# Fitting a helical minibinder to a DUF4440 protein

The site on this DUF4440 domain-containing protein from Bacillaceae mixes exposed hydrophobic side chains with carboxylates. A binder has to cover the greasy groups without stripping water from charges it cannot pair. All structures here are predicted, and the binding verdicts are computed from them rather than measured.

Target: MNETIITLSTGEQIRTEAPEQQLLEHITNNQGMMNKAFVVIGDVHIATAHIVKIESTVEENKRPDQLEQTDNSVSSKQIEQTDQVVTPNQFELLEQELLEAMQTRDIFALDTFLHDDLVFINHEGSYVTKEMDLEAHRTLAVRYTKVSSTDLQIKPTKDGAVTISRIRLEGQEGDEKISGDFIYTRVWQLIGEQYQVIAGHCSML

Starting binder, 82 residues: NPFLDGMSLEQLQEYVRGFRHFVNPFLMAVEARARDVARNPGSPDYQEKARRLIELIFIYQELREIYLYQRSYLYRRVAEES

This is the structural model for those sequences.
Amino acid sequence: MNETIITLSTGEQIRTEAPEQQLLEHITNNQGMMNKAFVVIGDVHIATAHIVKIESTVEENKRPDQLEQTDNSVSSKQIEQTDQVVTPNQFELLEQELLEAMQTRDIFALDTFLHDDLVFINHEGSYVTKEMDLEAHRTLAVRYTKVSSTDLQIKPTKDGAVTISRIRLEGQEGDEKISGDFIYTRVWQLIGEQYQVIAGHCSML
Amino acid sequence: NPFLDGMSLEQLQEYVRGFRHFVNPFLMAVEARARDVARNPGSPDYQEKARRLIELIFIYQELREIYLYQRSYLYRRVAEES
Repeated sequence: MNETIITLSTGEQIRTEAPEQQLLEHITNNQGMMNKAFVVIGDVHIATAHIVKIESTVEENKRPDQLEQTDNSVSSKQIEQTDQVVTPNQFELLEQELLEAMQTRDIFALDTFLHDDLVFINHEGSYVTKEMDLEAHRTLAVRYTKVSSTDLQIKPTKDGAVTISRIRLEGQEGDEKISGDFIYTRVWQLIGEQYQVIAGHCSML
Repeated sequence: NPFLDGMSLEQLQEYVRGFRHFVNPFLMAVEARARDVARNPGSPDYQEKARRLIELIFIYQELREIYLYQRSYLYRRVAEES
């Protein structure tokens, strides 16, 4: 059986009978960018790829810790012992992406940026957990139509950064319109290979 | 990774952002189908629905891991190039 092996950016391998070029056309647009909402691999469904996996992937399917071993091992050998260099530009991007996720109600992105044990204190002094925050977005208990930062300070820490940002919020919380400026403090921490927010607080200006 | 290495930083940011939007509907689909399976345990097609849900969860988990790898790659590259 001739199989096309697709090595993904994570180092994972997916095996399929489909020709390589057909698969590339399936997952990219005519400009080489991923813009499809759904990917079909192998015999159209992973259900069928699951059946193929049982028959053909037993000997070769082992993926030994590629996500945490390959890239992290290289950087941790030299850079981790050098007091972890944290640059302001990456936290500027992380903050930008988090704010966009809030404005677009991107639950998946929020789930991946927020630590499961997040401790957030809102402008009323109330604790907000990650699950409370996600659920508020899911149910439209909050809907932010504008989330924009004008001042961003980044203070590096050993394994992350503290960000302090002035954020213009517009939208709806429950029955109330929100229109104002807030100061957000967030603690970003490296958790495995991902920076996540582990704590935060906001004050109304 | 030769595919990711070949992109400019701007191209990479747009690609990773696009991939994020591609993955999000899979999470939504998993959640909707999980609710359907949980609420209809007596349906004649329950076992087939449950099997399809498990397969969808597997697909979602693979896509999530790919996205997180690409996101980490992007941010490391931002750090190295700034």

The binder initially docks through its second and third helices. Its Val23, Leu27, Tyr60 and Tyr67 gather around target Phe108, its Arg17, Arg20 and Arg64 pair with acids, and its Leu74 and Tyr75 rest against target Leu93. Each design is made from the best so far, which we call the reference.

## 1. Q61A/I66R

Relative to the starting binder, Q61A/I66R makes the predicted interaction much stronger. Neither third-helix position has a steady contact beforehand. Afterwards Ala61 only grazes target Met34 and Thr48, and Arg66 has no steady partner. The binder docks differently, but these contacts do not explain the gain. This design becomes the reference.

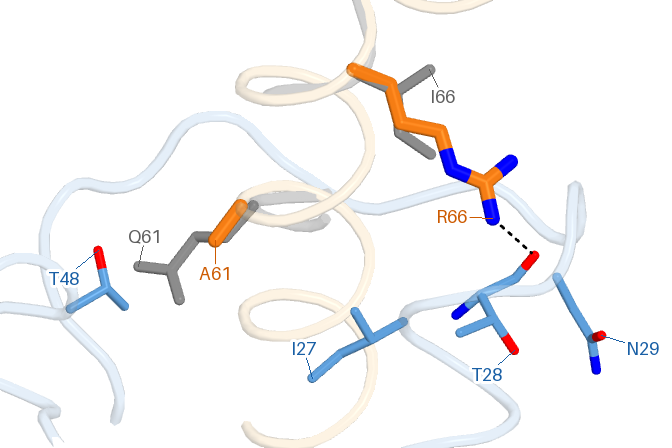
I66R and Q61A near target Ile27, Thr28, Asn29 and Thr48, with the old binder superposed on the new pose, old side chains gray, new ones orange and target residues blue. In every panel, a dashed line is a polar contact in that particular model; the text follows the consensus of the predictions, so the two can differ.

## 2. R20Y/R76Q

R20Y/R76Q is a large predicted regression from the reference. Binder Arg20, on the second helix, forms salt bridges with target Glu97, Glu100 and Asp106 and lies against Phe108 and Ala109, whereas binder Arg76 merely brushes target Glu193. The mutant cannot be placed reliably. Neutral tyrosine cannot replace those bridges, making it the likelier culprit.

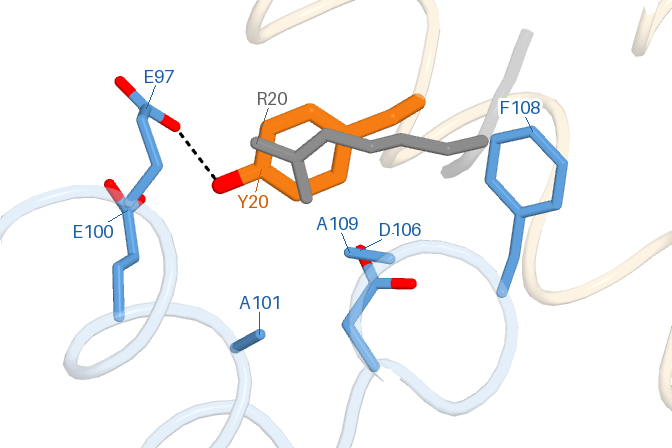
R20Y among target Glu97, Glu100, Asp106 and Phe108.

## 3. I54V/L68K

With I54V/L68K, the binder is predicted to rank far below the reference. On the third helix, Ile54 touches target Val39, while Leu68 sits against target Thr112 and Gln194 and makes a backbone hydrogen bond with the latter. No dependable docking remains. Burying lysine's charge could be costly, though the shorter valine may also contribute.

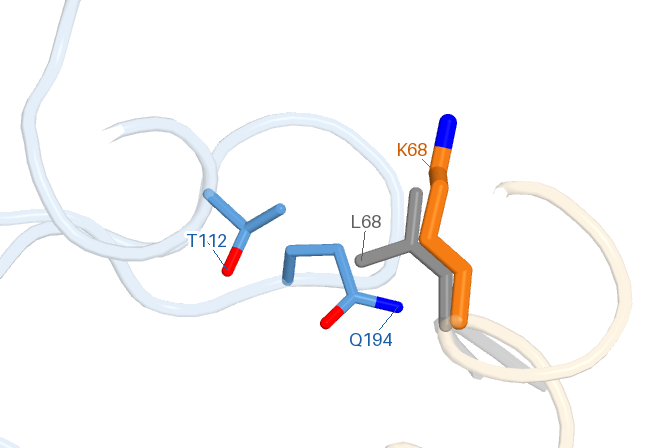
L68K, superposed on the earlier pose, beside target Thr112 and Gln194.

## 4. N24D/E55R

Computed affinity following N24D/E55R turns out much lower. Binder Asn24 hydrogen-bonds to the backbone of target Ile107 and Phe108 and lies against Asp106; binder Glu55 only skims target His26. The mutant has no trustworthy pose. Aspartate would put one negative charge beside another, a plausible penalty that we cannot separate from the charge reversal at 55.

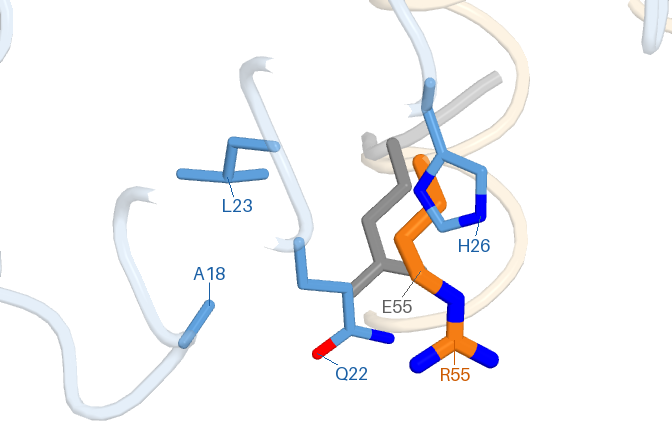
E55R, superposed on the earlier pose, near target Gln22, Leu23 and His26.

## 5. R20N/F26M

Frankly, the R20N/F26M mutant looks like a long step backward in predicted binding. Binder Phe26, on the second helix, has no steady contact to lose, so suspicion falls on position 20. Asparagine is short and uncharged, poorly suited to spanning the target's acidic cluster, and the model finds no convincing placement.

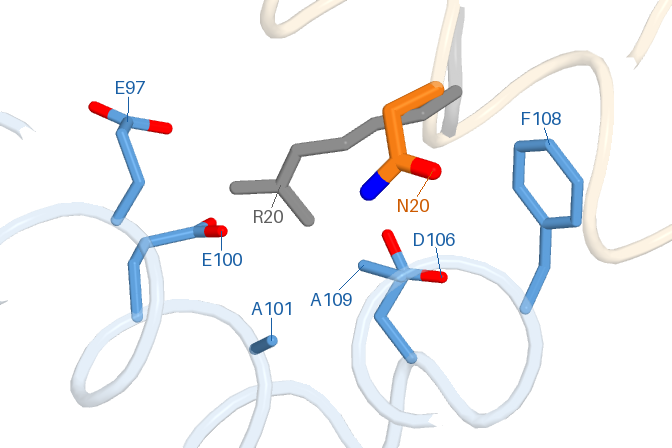
R20N, superposed on the earlier pose, with target Glu97, Glu100, Asp106 and Phe108.

## 6. R20Q/F26Y

Relative to the reference, R20Q/F26Y makes the modelled interaction much weaker. The binder adopts another pose, where Tyr26 meets target Met33 and Met34 and hydrogen-bonds to the Met34 backbone. Gln20 holds nothing steadily. The new contacts apparently do not repay the lost salt bridges, and a longer amide seems no substitute for charge.

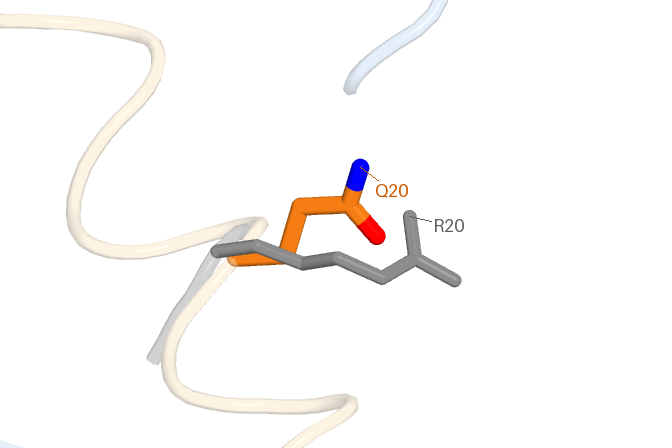
R20Q, with the old binder superposed on the new pose and no target residue near enough to draw.

## 7. N24K/I57Y

N24K/I57Y registers as essentially no change in predicted binding. In an altered pose, Lys24 stays against target Asp106 and Phe108 but hydrogen-bonds to the backbone of Arg105 instead of Ile107 and Phe108. Binder Tyr57 loses the isoleucine's contacts with target Phe38 and Val39. Lysine may suit this acidic neighbourhood, although opposing effects could be cancelling. Neither mutation is kept.

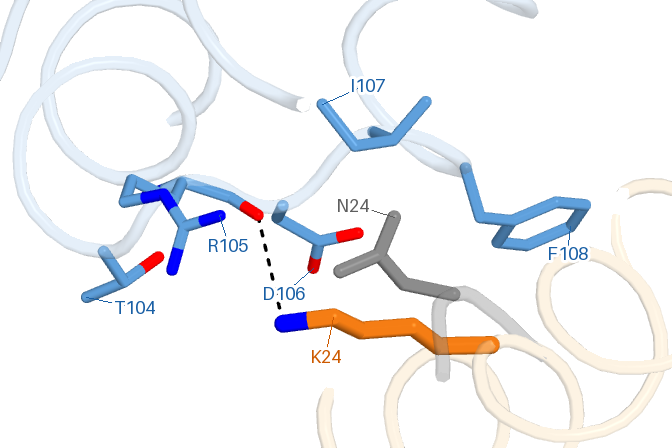
N24K beside target Arg105, Asp106, Ile107 and Phe108, with the old binder superposed on the new pose.

## 8. Q13R/R20M/N24H

With Q13R/R20M/N24H, the binder is expected to rank far below the reference. Three second-helix contacts change together: Gln13 with target Leu93 and Glu97, Arg20 with the acids, and Asn24 with the target backbone. Docking becomes uncertain. Methionine offers length without charge, consistent with the other losses at 20, but blame cannot be assigned singly.

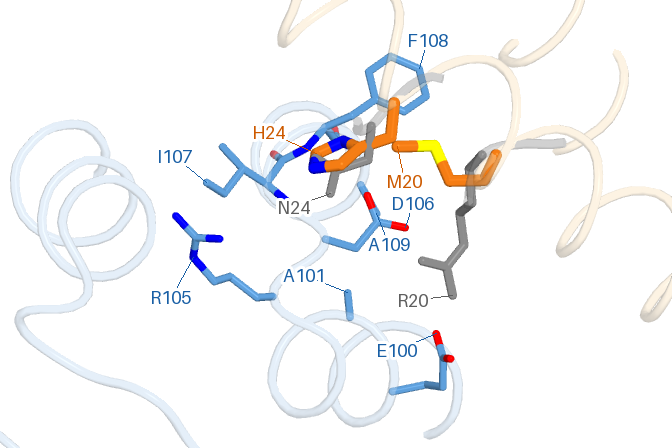
R20M and N24H, superposed on the earlier pose, near target Glu100, Asp106, Ile107 and Phe108.

## 9. N1D/Q47D

Predicted affinity following N1D/Q47D comes out much higher. The binder's terminal Asn1 grazes target Gln69 and Asp71, and Asp1 grazes only Gln69. Position 47, on the third helix, has no steady contact before or after. The pose changes, but nothing in the local contacts accounts for the improvement. Both mutations enter the reference.

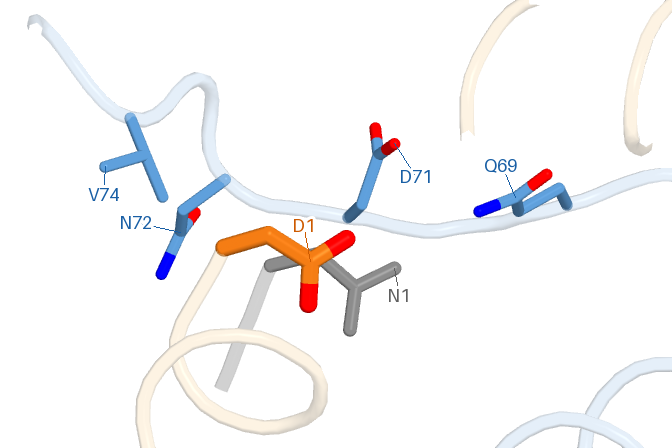
N1D near target Gln69 and Asp71, with the old binder superposed on the new pose.

## 10. S43A/R71Q/Y75L

The S43A/R71Q/Y75L mutant looks like an improvement in the predictions. Binder Arg71 hydrogen-bonds to target Thr112 and Gln194; in the new pose, Gln71 only brushes target Leu93, Leu94, Phe113 and Gln194. Binder Leu75 keeps the tyrosine's contacts with target Gln90 and Leu94 but gives up Leu93, and loop position 43 remains unengaged.

Smaller, neutral side chains may settle more easily on this partly hydrophobic patch, though no mutation is isolated. All three are carried forward.

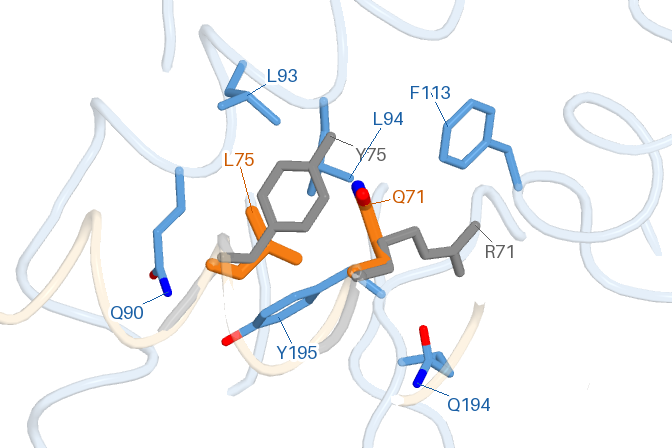
Y75L and R71Q facing target Gln90, Leu93, Leu94, Phe113 and Gln194, with the old binder superposed on the new pose.

## 11. Q13F/S72Y

Against the new reference, Q13F/S72Y makes the predicted interaction weaker. Phe13 lies against target Leu93 and Glu97 but cannot make glutamine's hydrogen bonds to Gln96 and Glu97. As the pose shifts, binder Tyr72 meets target Glu193 more fully than serine does, and binder Arg20 adds packing against target Glu97. The extra packing seems not to cover the polar loss.

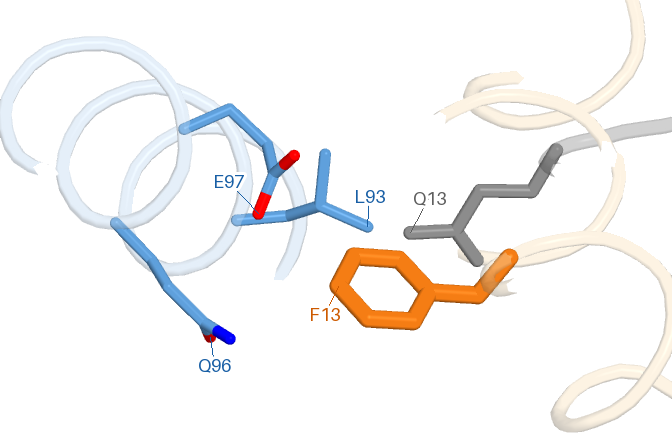
Q13F beside target Leu93, Gln96 and Glu97.

## 12. E65G/Y67W

E65G/Y67W is a computed regression from the reference. Trp67 retains target Phe108 and Thr112 and adds Phe113, while Gly65 loses a glancing contact with target Asn30. The binder shifts, bringing its Leu27 against target Ile107. However, its Asn24 loses the bond to the Arg105 backbone, its Arg64 the bridge to Asp111, and its Leu68 the contact with Thr112. The larger ring may displace its neighbours, or glycine may loosen the helix.

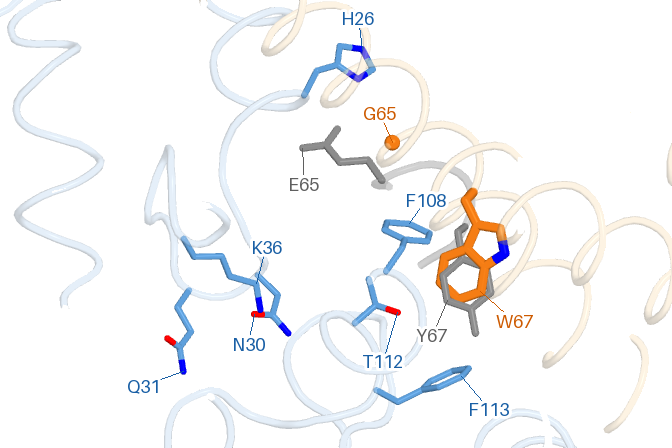
Y67W and E65G with target Asn30, Phe108, Thr112 and Phe113.

## 13. M28H/Y67F

With M28H/Y67F, the modelled binder ranks far below the reference. Its Met28 normally covers target Ile107, and its Tyr67 covers Phe108 and Thr112. In the resulting different pose, neither replacement holds a steady contact. Histidine may be too polar for Ile107; the missing tyrosine hydroxyl could also matter, although it shows no hydrogen bond to the target.

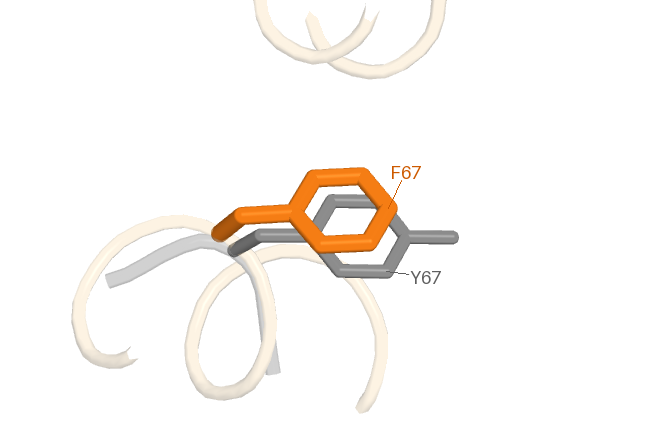
Y67F, with the old binder superposed on the new pose and no target residue within drawing range.

## 14. R17K/R66M

Computed affinity following R17K/R66M turns out much lower. Binder Arg17 bridges to target Glu97 and lies along Glu100, while binder Arg66 has no steady partner. The mutant cannot be docked with confidence. Since lysine preserves the charge, arginine's reach and broad guanidinium may matter at 17, but an indirect effect at 66 remains possible.

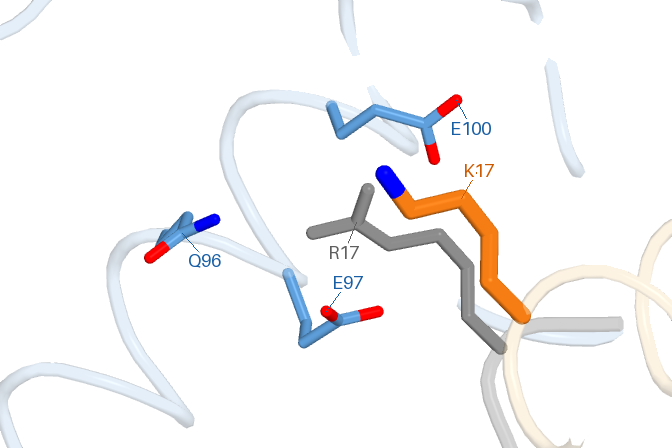
R17K near target Gln96, Glu97 and Glu100.

## 15. Q13L/L74Y

The Q13L/L74Y mutant looks like a major step backward in predicted binding. Both original residues touch target Leu93, from different helices, and no reliable pose survives their replacement. Leucine cannot supply Gln13's hydrogen bonds, much like the phenylalanine tried earlier, and tyrosine at 74 may crowd the shared contact.

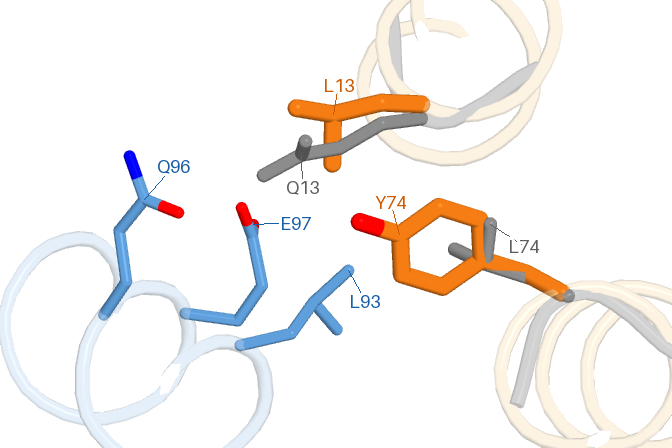
Q13L and L74Y, superposed on the earlier pose, around target Leu93, Gln96 and Glu97.

## 16. R64N/Y67V

Relative to the reference, R64N/Y67V makes the predicted interaction weaker. Binder Arg64 and Tyr67 both flank target Phe108, with the arginine also bridging to Asp111 and the tyrosine touching Thr112. The binder repositions, and neither replacement keeps a steady contact, plausibly because both are too short. The reference stands.

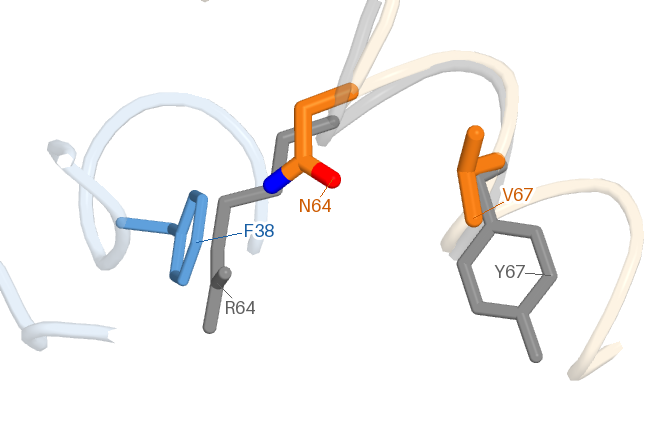
R64N and Y67V with target Phe38, the old binder superposed on the new pose.

## What this target wants

The best binder overall is design 10, which carries N1D/S43A/Q47D/Q61A/I66R/R71Q/Y75L. Its interface is confidently modelled, and it is predicted to bind far better than the start.

Final binder: DPFLDGMSLEQLQEYVRGFRHFVNPFLMAVEARARDVARNPGAPDYDEKARRLIELIFIYAELRERYLYQQSYLLRRVAEES

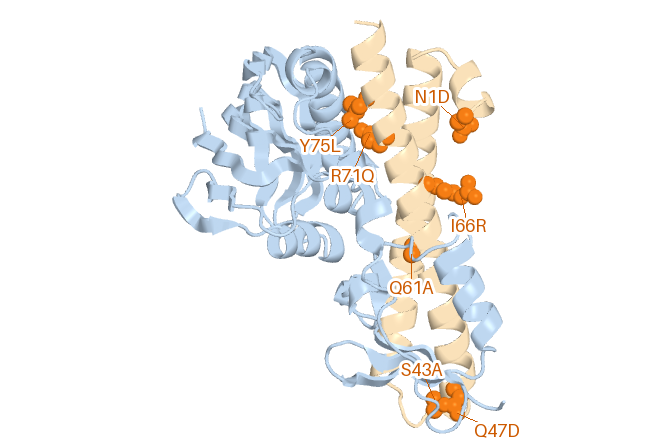
The whole final complex, with the target pale blue, the binder pale orange and side chains that differ from the start as orange spheres.

The predictions favor arginines facing the target's acids. Binder Arg20 has the strongest case, since every design replacing it fares far worse, albeit always alongside other mutations. Binder Arg17 and Arg64 pair with target Glu97 and Asp111, and binder Glu31 with target Arg138. Hydrogen bonding is favored at binder Gln13 and at position 24, where asparagine engages the target backbone and lysine appears tolerated.

They also favor enclosing target Phe108 with binder Val23, Leu27, Tyr60 and Tyr67, with binder Met28 covering the adjacent Ile107. Binder leucines at 68, 74 and 75 suit the surface around target Thr112, Leu93 and Leu94. The largest gains come from paired mutations with little direct contact, so those are worth keeping even though they remain unexplained.

The predictions argue against neutralizing binder position 20, trading Gln13's hydrogen bonds for hydrophobic bulk, resizing Tyr67, or placing an acid at 24 or a charge at 68.